# Mutating a minibinder against a PRC-barrel protein

The target is a PRC-barrel domain-containing protein from Clostridia, or possibly one domain of it.

Target sequence: MRNMRLLVGMPVICEGRKLGRVVQAQASDDLTHMIGLFIDAGIRGTRFIPSKDVIMLGEVAILVDSAGQRSERKDCGYPRRALDTEGKRLGAICSANVNEISLNIESLELSTGWLEDILSGRRRVKQFSVTQPGGEVVVIEWEGETE

Starting minibinder, 63 residues: GEEELVSMAKRAAKNPEFKYLLEALADGTNPYFVKHAMKDATEEEKRLVRRLAKVYARLRRQQ

Co-folded model of the target and the binder:
Amino acid sequence: MRNMRLLVGMPVICEGRKLGRVVQAQASDDLTHMIGLFIDAGIRGTRFIPSKDVIMLGEVAILVDSAGQRSERKDCGYPRRALDTEGKRLGAICSANVNEISLNIESLELSTGWLEDILSGRRRVKQFSVTQPGGEVVVIEWEGETE
Amino acid sequence: GEEELVSMAKRAAKNPEFKYLLEALADGTNPYFVKHAMKDATEEEKRLVRRLAKVYARLRRQQ
């Protein structure tokens, strides 16, 4: 299980050489899996490495089998806000936890505020589906216990 | 108080992202991560977390 936000700053190694460092991991619009990594490759600029080229999310480095493609974008933009199917705010999606091998998203971490997260923790949503994918706002149906 | 800061640092460290942030701040490492982790924090929140990082570093050394 790897937290996608904790990938930020990790070195990326291709064919035994450091390509750069992770700027951000990008999730699919339906939040089912990681689709790739934005990399700061120094003088090579920003590169995007699709998940199919990721060999391993290591403890100290990420191994990839391609240098990816140059990207005009430097990240995937803004955090997404989550609503339930009744329109109630669930929080901002600040990170996700992925399976280290499949790169499938197994849980989301929702934030209600930066300081509130520190004081009270973040909400983790494990059994969910996105019913209305979108840009800045997504609608989530989730199967957590009610009570 | 100092006791409150210790309690807050211990609670924050239970979340891997905040633990890593406290470590990065205490050690002066990985400015890429620190910048992204704190981009939505107010100046007051930044001051608090830097104090938490100092407390965390002290707790780590006492072990």

The site on the target combines hydrophobic helical residues (Leu6, Trp114, Leu115, Ile118, Leu119) with charged ones, including helical Arg5, strand residues Arg21 and Asp40, and loop residue Arg122.

All structures and outcomes here are computed, not measured, and may be mistaken. The starting design has no reliably predicted binding pose. Each round mutates the best design so far, initially this starting binder.

## Round 1: Glu17→Gln

What does removing a charge from helix 2 with Glu17→Gln do?

Result: The variant ranks lower and is dropped. The charge may matter, but neither design has a dependable pose to show why.

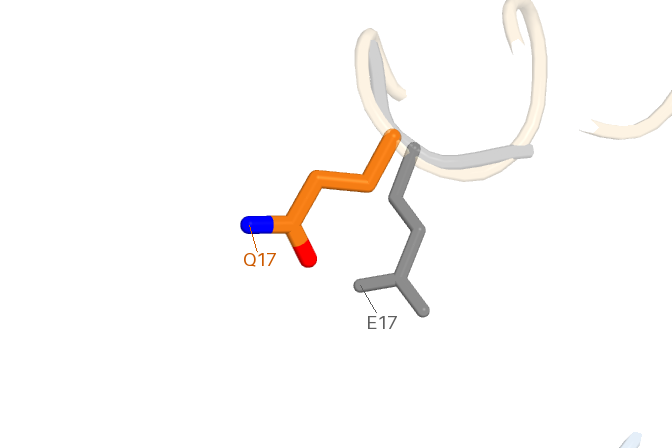
Glu17→Gln, with the old binder laid onto the new pose: old side chain gray, new orange, and target residues (blue elsewhere) too distant to draw. Here and below, any dashes link polar atoms that lie close in one sampled model; the text counts only contacts that most of the models share.

## Round 2: Leu21→Phe and Glu45→Leu

How do Leu21→Phe in helix 2 and Glu45→Leu in helix 4 fare together?

Result: The pair scores below the start. It adds hydrophobic bulk without settling the binder's position, and neither mutation can be singled out.

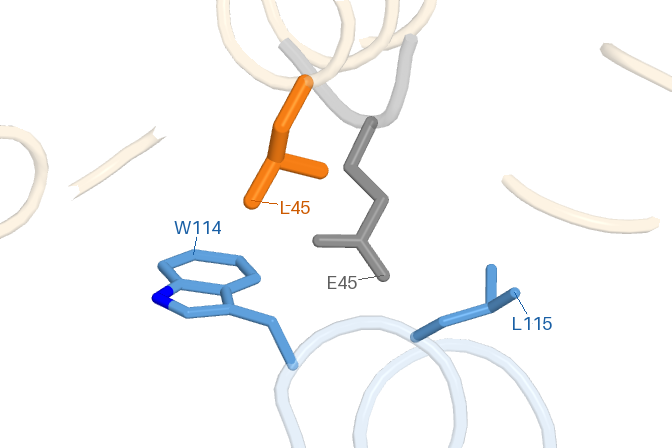
Glu45→Leu beside target Trp114 and Leu115.

## Round 3: Glu17→Val and Ala37→Val

What follows from Glu17→Val in helix 2 and Ala37→Val in helix 3?

Result: The predicted effect is negative. Position 17 again loses its charge, though no trustworthy contacts are available to explain the decline.

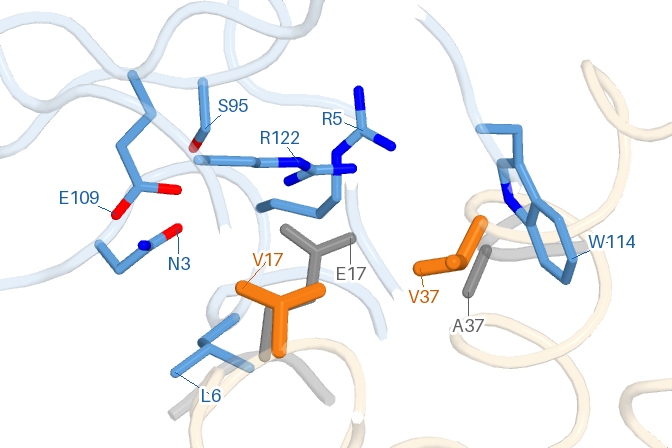
Glu17→Val and Ala37→Val, with target residues including Arg5, Leu6, Trp114 and Arg122.

## Round 4: Glu17→Ser and Asn30→Arg

Glu17→Ser and the loop mutation Asn30→Arg make the binder more positive. How does it compare?

Result: It underperforms the start in silico. Its placement stays uncertain, and the two effects cannot be separated.

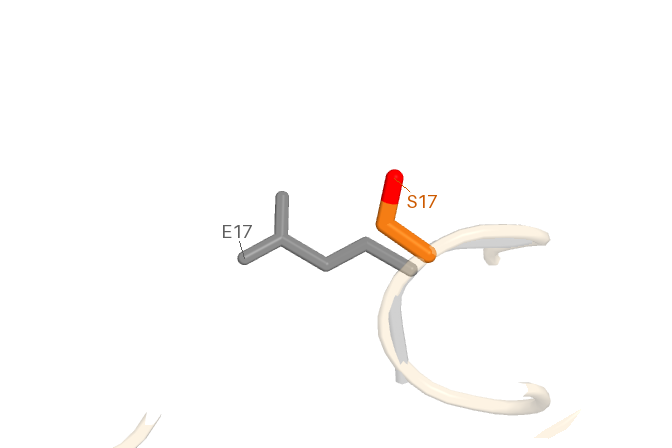
Glu17→Ser, with the old binder laid onto the new pose.

## Round 5: Glu17→Thr

What about Glu17→Thr alone?

Result: This design ranks lower, still without a clear pose. Four uncharged replacements now share that outcome, suggesting that glutamate's charge is useful.

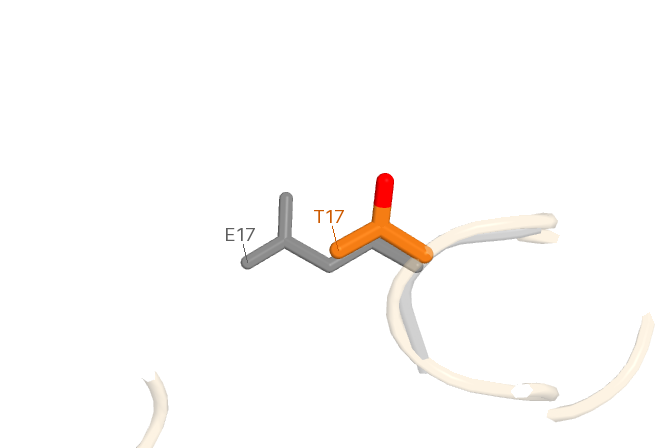
Glu17→Thr, with the old binder superimposed on the new pose.

## Round 6: Lys10→Arg

Does Lys10→Arg in helix 1 change anything?

Result: It is predicted to be tolerated, ranking about level with the start, and is not kept. The positive charge is conserved and the pose remains unresolved.

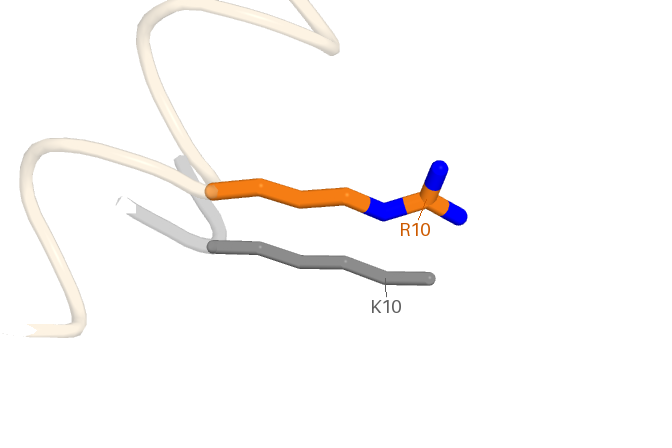
Lys10→Arg, with no target residue in drawing range.

## Round 7: Tyr32→Pro

How does the binder respond to Tyr32→Pro in helix 3?

Result: The predicted effect is neutral, so the starting design stays. Proline often fits near a helix's beginning, but there is no firm pose to interpret.

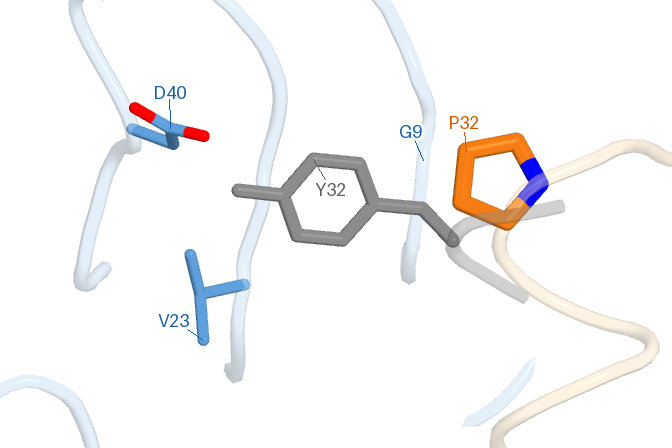
Tyr32→Pro near target Gly9, Val23 and Asp40.

## Round 8: Tyr20→Gln

What happens when Tyr20→Gln trades a ring for an amide in helix 2?

Result: The variant ranks higher and becomes the best design so far. A credible pose emerges, with Gln20 resting against target Leu6. The slimmer, flexible side chain may fit where tyrosine cannot.

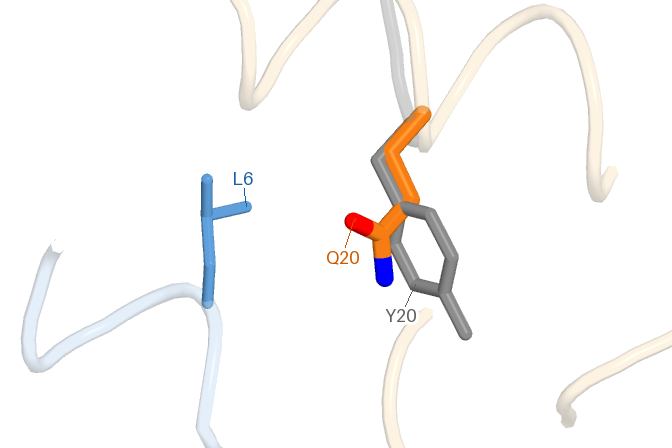
Tyr20→Gln beside target Leu6.

## Round 9: Tyr32→Ser and Leu48→Phe

How does Tyr32→Ser fare alongside Leu48→Phe in helix 4?

Result: The pair is predicted to be severely damaging, and the pose becomes unreliable. Beforehand, Tyr32 lies against target Arg21 and Asp40, hydrogen-bonding to the latter, while Leu48 grazes target Leu115. Either serine's short reach or phenylalanine's bulk could be responsible.

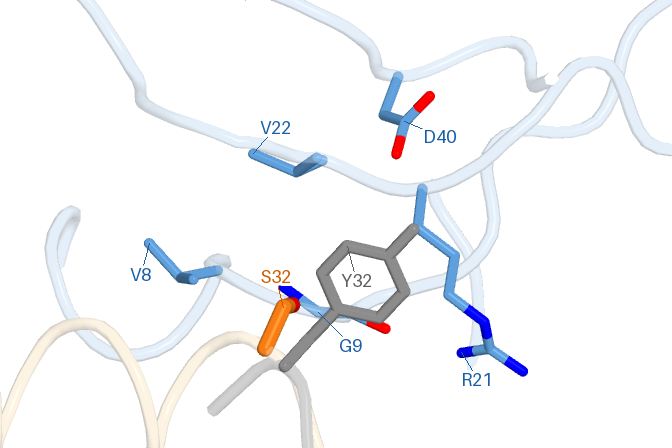
Tyr32→Ser laid onto the earlier pose, near target Gly9, Arg21 and Asp40.

## Round 10: Asp40→Ala

What does Asp40→Ala do in a binder loop?

Result: It scores about the same and is not kept. Either side chain only brushes target Trp114. Binder Lys39 gains a salt bridge to target Asp75, without evident benefit.

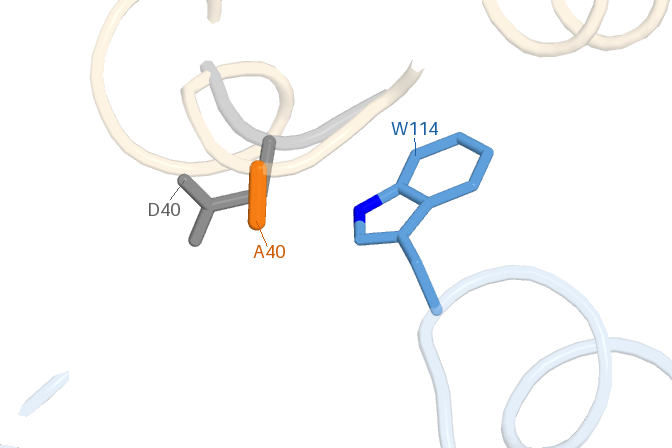
Binder Asp40→Ala beside target Trp114.

## Round 11: Ala37→Val and Asp40→Glu

What if Ala37→Val and Asp40→Glu enlarge two nearby binder residues?

Result: The ranking hardly moves, and neither is retained. Position 37 keeps its backbone hydrogen bond to target Trp114, which needs no particular side chain. Glu40 skims target Arg5 and Trp114, and binder Met38 gains contact with that tryptophan.

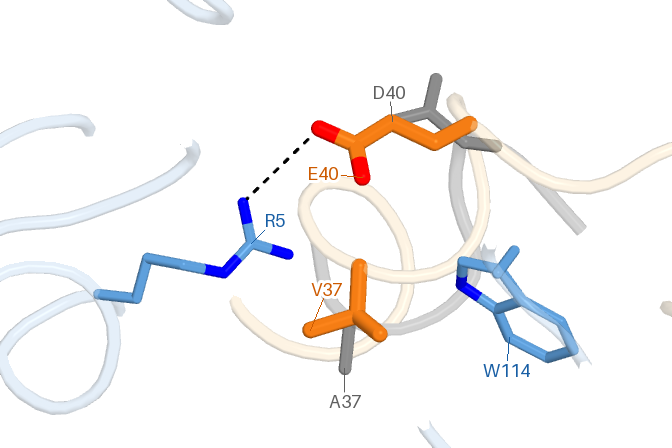
Ala37→Val and Asp40→Glu near target Arg5 and Trp114.

## Round 12: Phe33→Ile

Phe33→Ile exchanges hydrophobic residues in helix 3. What is the effect?

Result: The variant scores far below the best design so far. Phe33 presses against target Leu6, whereas isoleucine leaves no dependable pose. The ring's shape probably matters beyond its hydrophobicity.

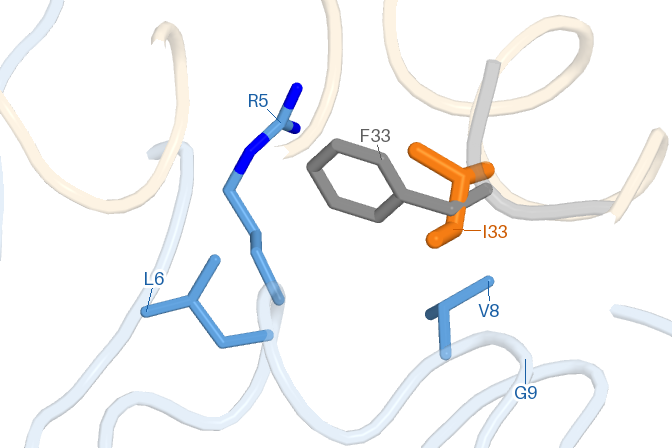
Phe33→Ile among target Arg5, Leu6, Val8 and Gly9.

## Round 13: Phe18→Leu

How does Phe18→Leu in helix 2 compare?

Result: The predicted effect is strongly negative. Phe18 contacts target Trp114, Asp117, Ile118 and Arg122; with leucine, the binder cannot be placed reliably. A branched side chain may fit poorly in the flat ring's space.

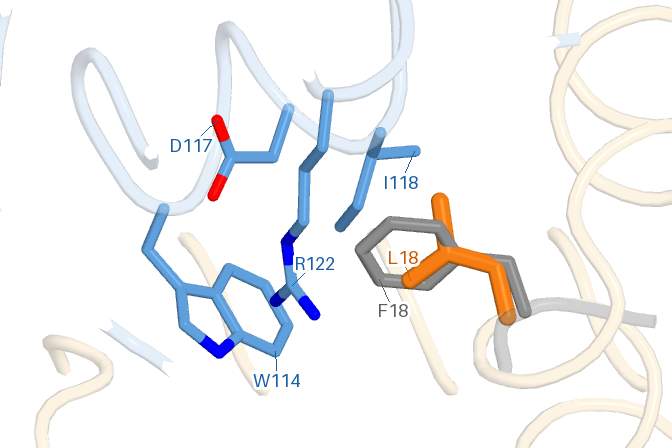
Phe18→Leu with target Trp114, Asp117, Ile118 and Arg122.

## Round 14: Glu17→Asp and Phe33→Leu

What comes of shortening two side chains with Glu17→Asp and Phe33→Leu?

Result: The design ranks far lower and loses its defined pose. Glu17 normally contacts target Arg5 and Leu6 and forms salt bridges with target Arg5 and Arg122. Aspartate may fall short of them, or leucine may poorly replace Phe33 against target Leu6.

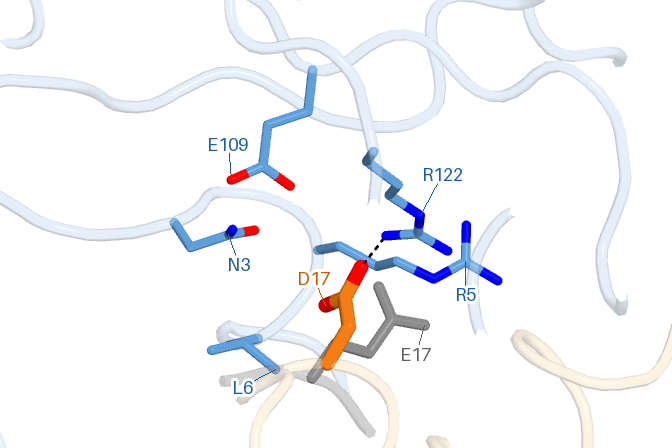
Glu17→Asp, with target residues including Arg5, Leu6 and Arg122.

## Round 15: His36→Val

Where does His36→Val in helix 3 leave the design?

Result: It outperforms its parent in silico and is carried forward with Gln20. Histidine leans on target Arg5 and Val8; valine keeps the Val8 contact and gains a backbone hydrogen bond to Arg5. A compact hydrophobic side chain may let the helix approach more closely.

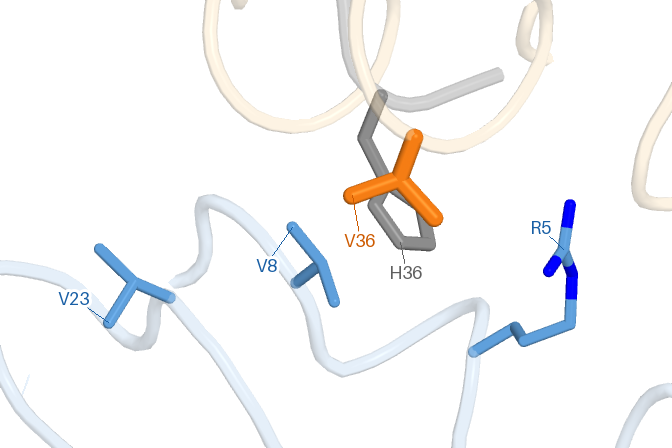
His36→Val near target Arg5, Val8 and Val23.

## Round 16: Leu52→Ile

Does moving a side-chain branch with Leu52→Ile in helix 4 matter?

Result: The mutation is predicted to be damaging. Neither residue contacts the target consistently, and binder Met38 and Leu48 actually gain packing on target Trp114 and Leu115, respectively. The contacts do not explain this outcome.

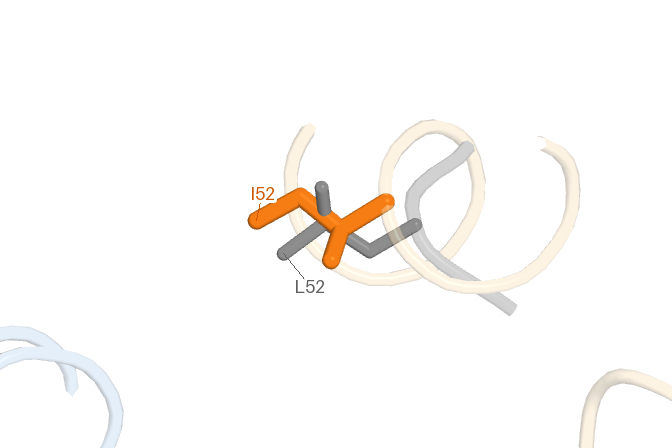
Leu52→Ile, with no target residue near enough to draw.

## Round 17: Ala12→Trp and Glu45→Phe

What do two aromatics, Ala12→Trp in helix 1 and Glu45→Phe in helix 4, bring?

Result: The design underperforms badly in silico, with no convincing pose. Originally, Ala12 just reaches target Ile118, and Glu45 lies against target Trp114 and Leu115. Either new ring might crowd this target helix.

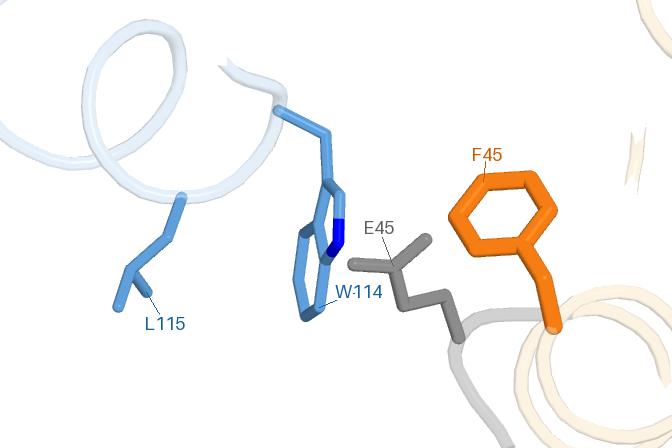
Glu45→Phe beside target Trp114 and Leu115.

## Round 18: Phe18→Gly and Arg50→Lys

How do Phe18→Gly in helix 2 and Arg50→Lys in helix 4 fare?

Result: The pair ranks far higher, and both are kept. Gly18 gives up the ring's packing on target Asp117, Ile118 and Arg122, only grazing Ile118. However, binder Ala12 now nestles against target Ile118 and Leu119, and Arg11 hydrogen-bonds to target Ser120, while Glu45 loses contact with target Leu115.

Removing the side chain entirely may let helix 1 close in, which leucine might obstruct. Position 50 has no persistent target contact before or after, but neither mutation is tested alone.

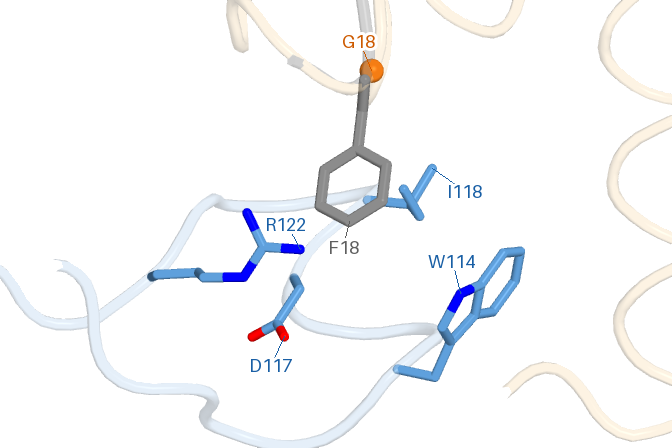
Phe18→Gly with target Trp114, Asp117, Ile118 and Arg122.

## Round 19: Ala12→Gly

What happens when Ala12→Gly removes a methyl group from helix 1?

Result: The variant ranks about the same and is not adopted. Packing on target Ile118 and Leu119 fades to a light touch, and binder Asn30 loses its hydrogen bond to the target Val8 backbone. Why these losses cost so little is unclear.

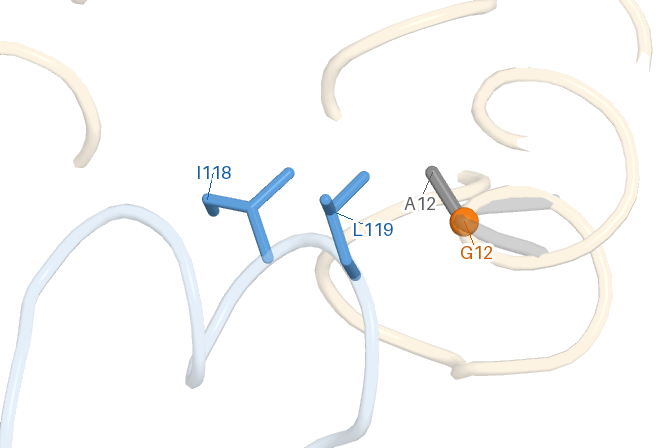
Ala12→Gly beside target Ile118 and Leu119.

## The resulting design

The overall best comes from round 18 and ranks far above the start, with a confidently predicted interface. It carries Phe18→Gly, Tyr20→Gln, His36→Val and Arg50→Lys.

Final sequence: GEEELVSMAKRAAKNPEGKQLLEALADGTNPYFVKVAMKDATEEEKRLVKRLAKVYARLRRQQ

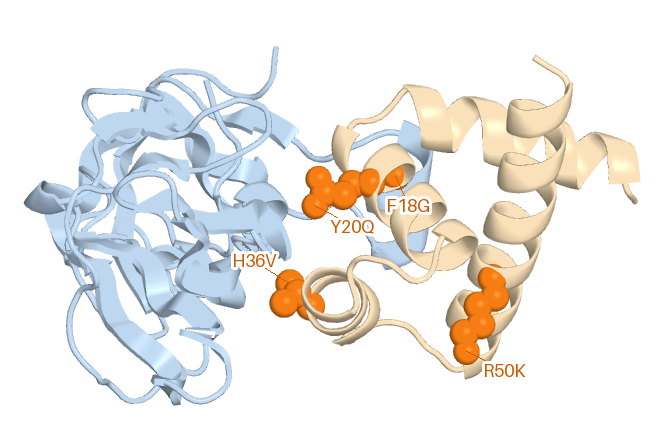
The final complex, with the target pale blue, the binder pale orange and side chains differing from the start as orange spheres.

## What this target wants

Around target Arg5, Leu6 and Val8, the predictions favor glutamate at binder position 17, bridging target Arg5 and Arg122, and glutamine at 20, which in the final model hydrogen-bonds to the target Leu6 backbone. They also favor phenylalanine at 33 and compact valine at 36. Nearby, Tyr32 hydrogen-bonds to target Asp40, though its individual importance is unproven.

Along target Trp114 to Leu119, the predictions favor small binder residues: glycine at 18, tested only with Lys50, and alanine or glycine at 12. Binder Leu21, Met38, Glu45 and Val49 pack around target Trp114.

The predictions argue against uncharged residues at 17, leucine at 18, isoleucine at 33 or 52, and paired aromatics at 12 and 45. Overall, they appear to reward close fit over added hydrophobic bulk.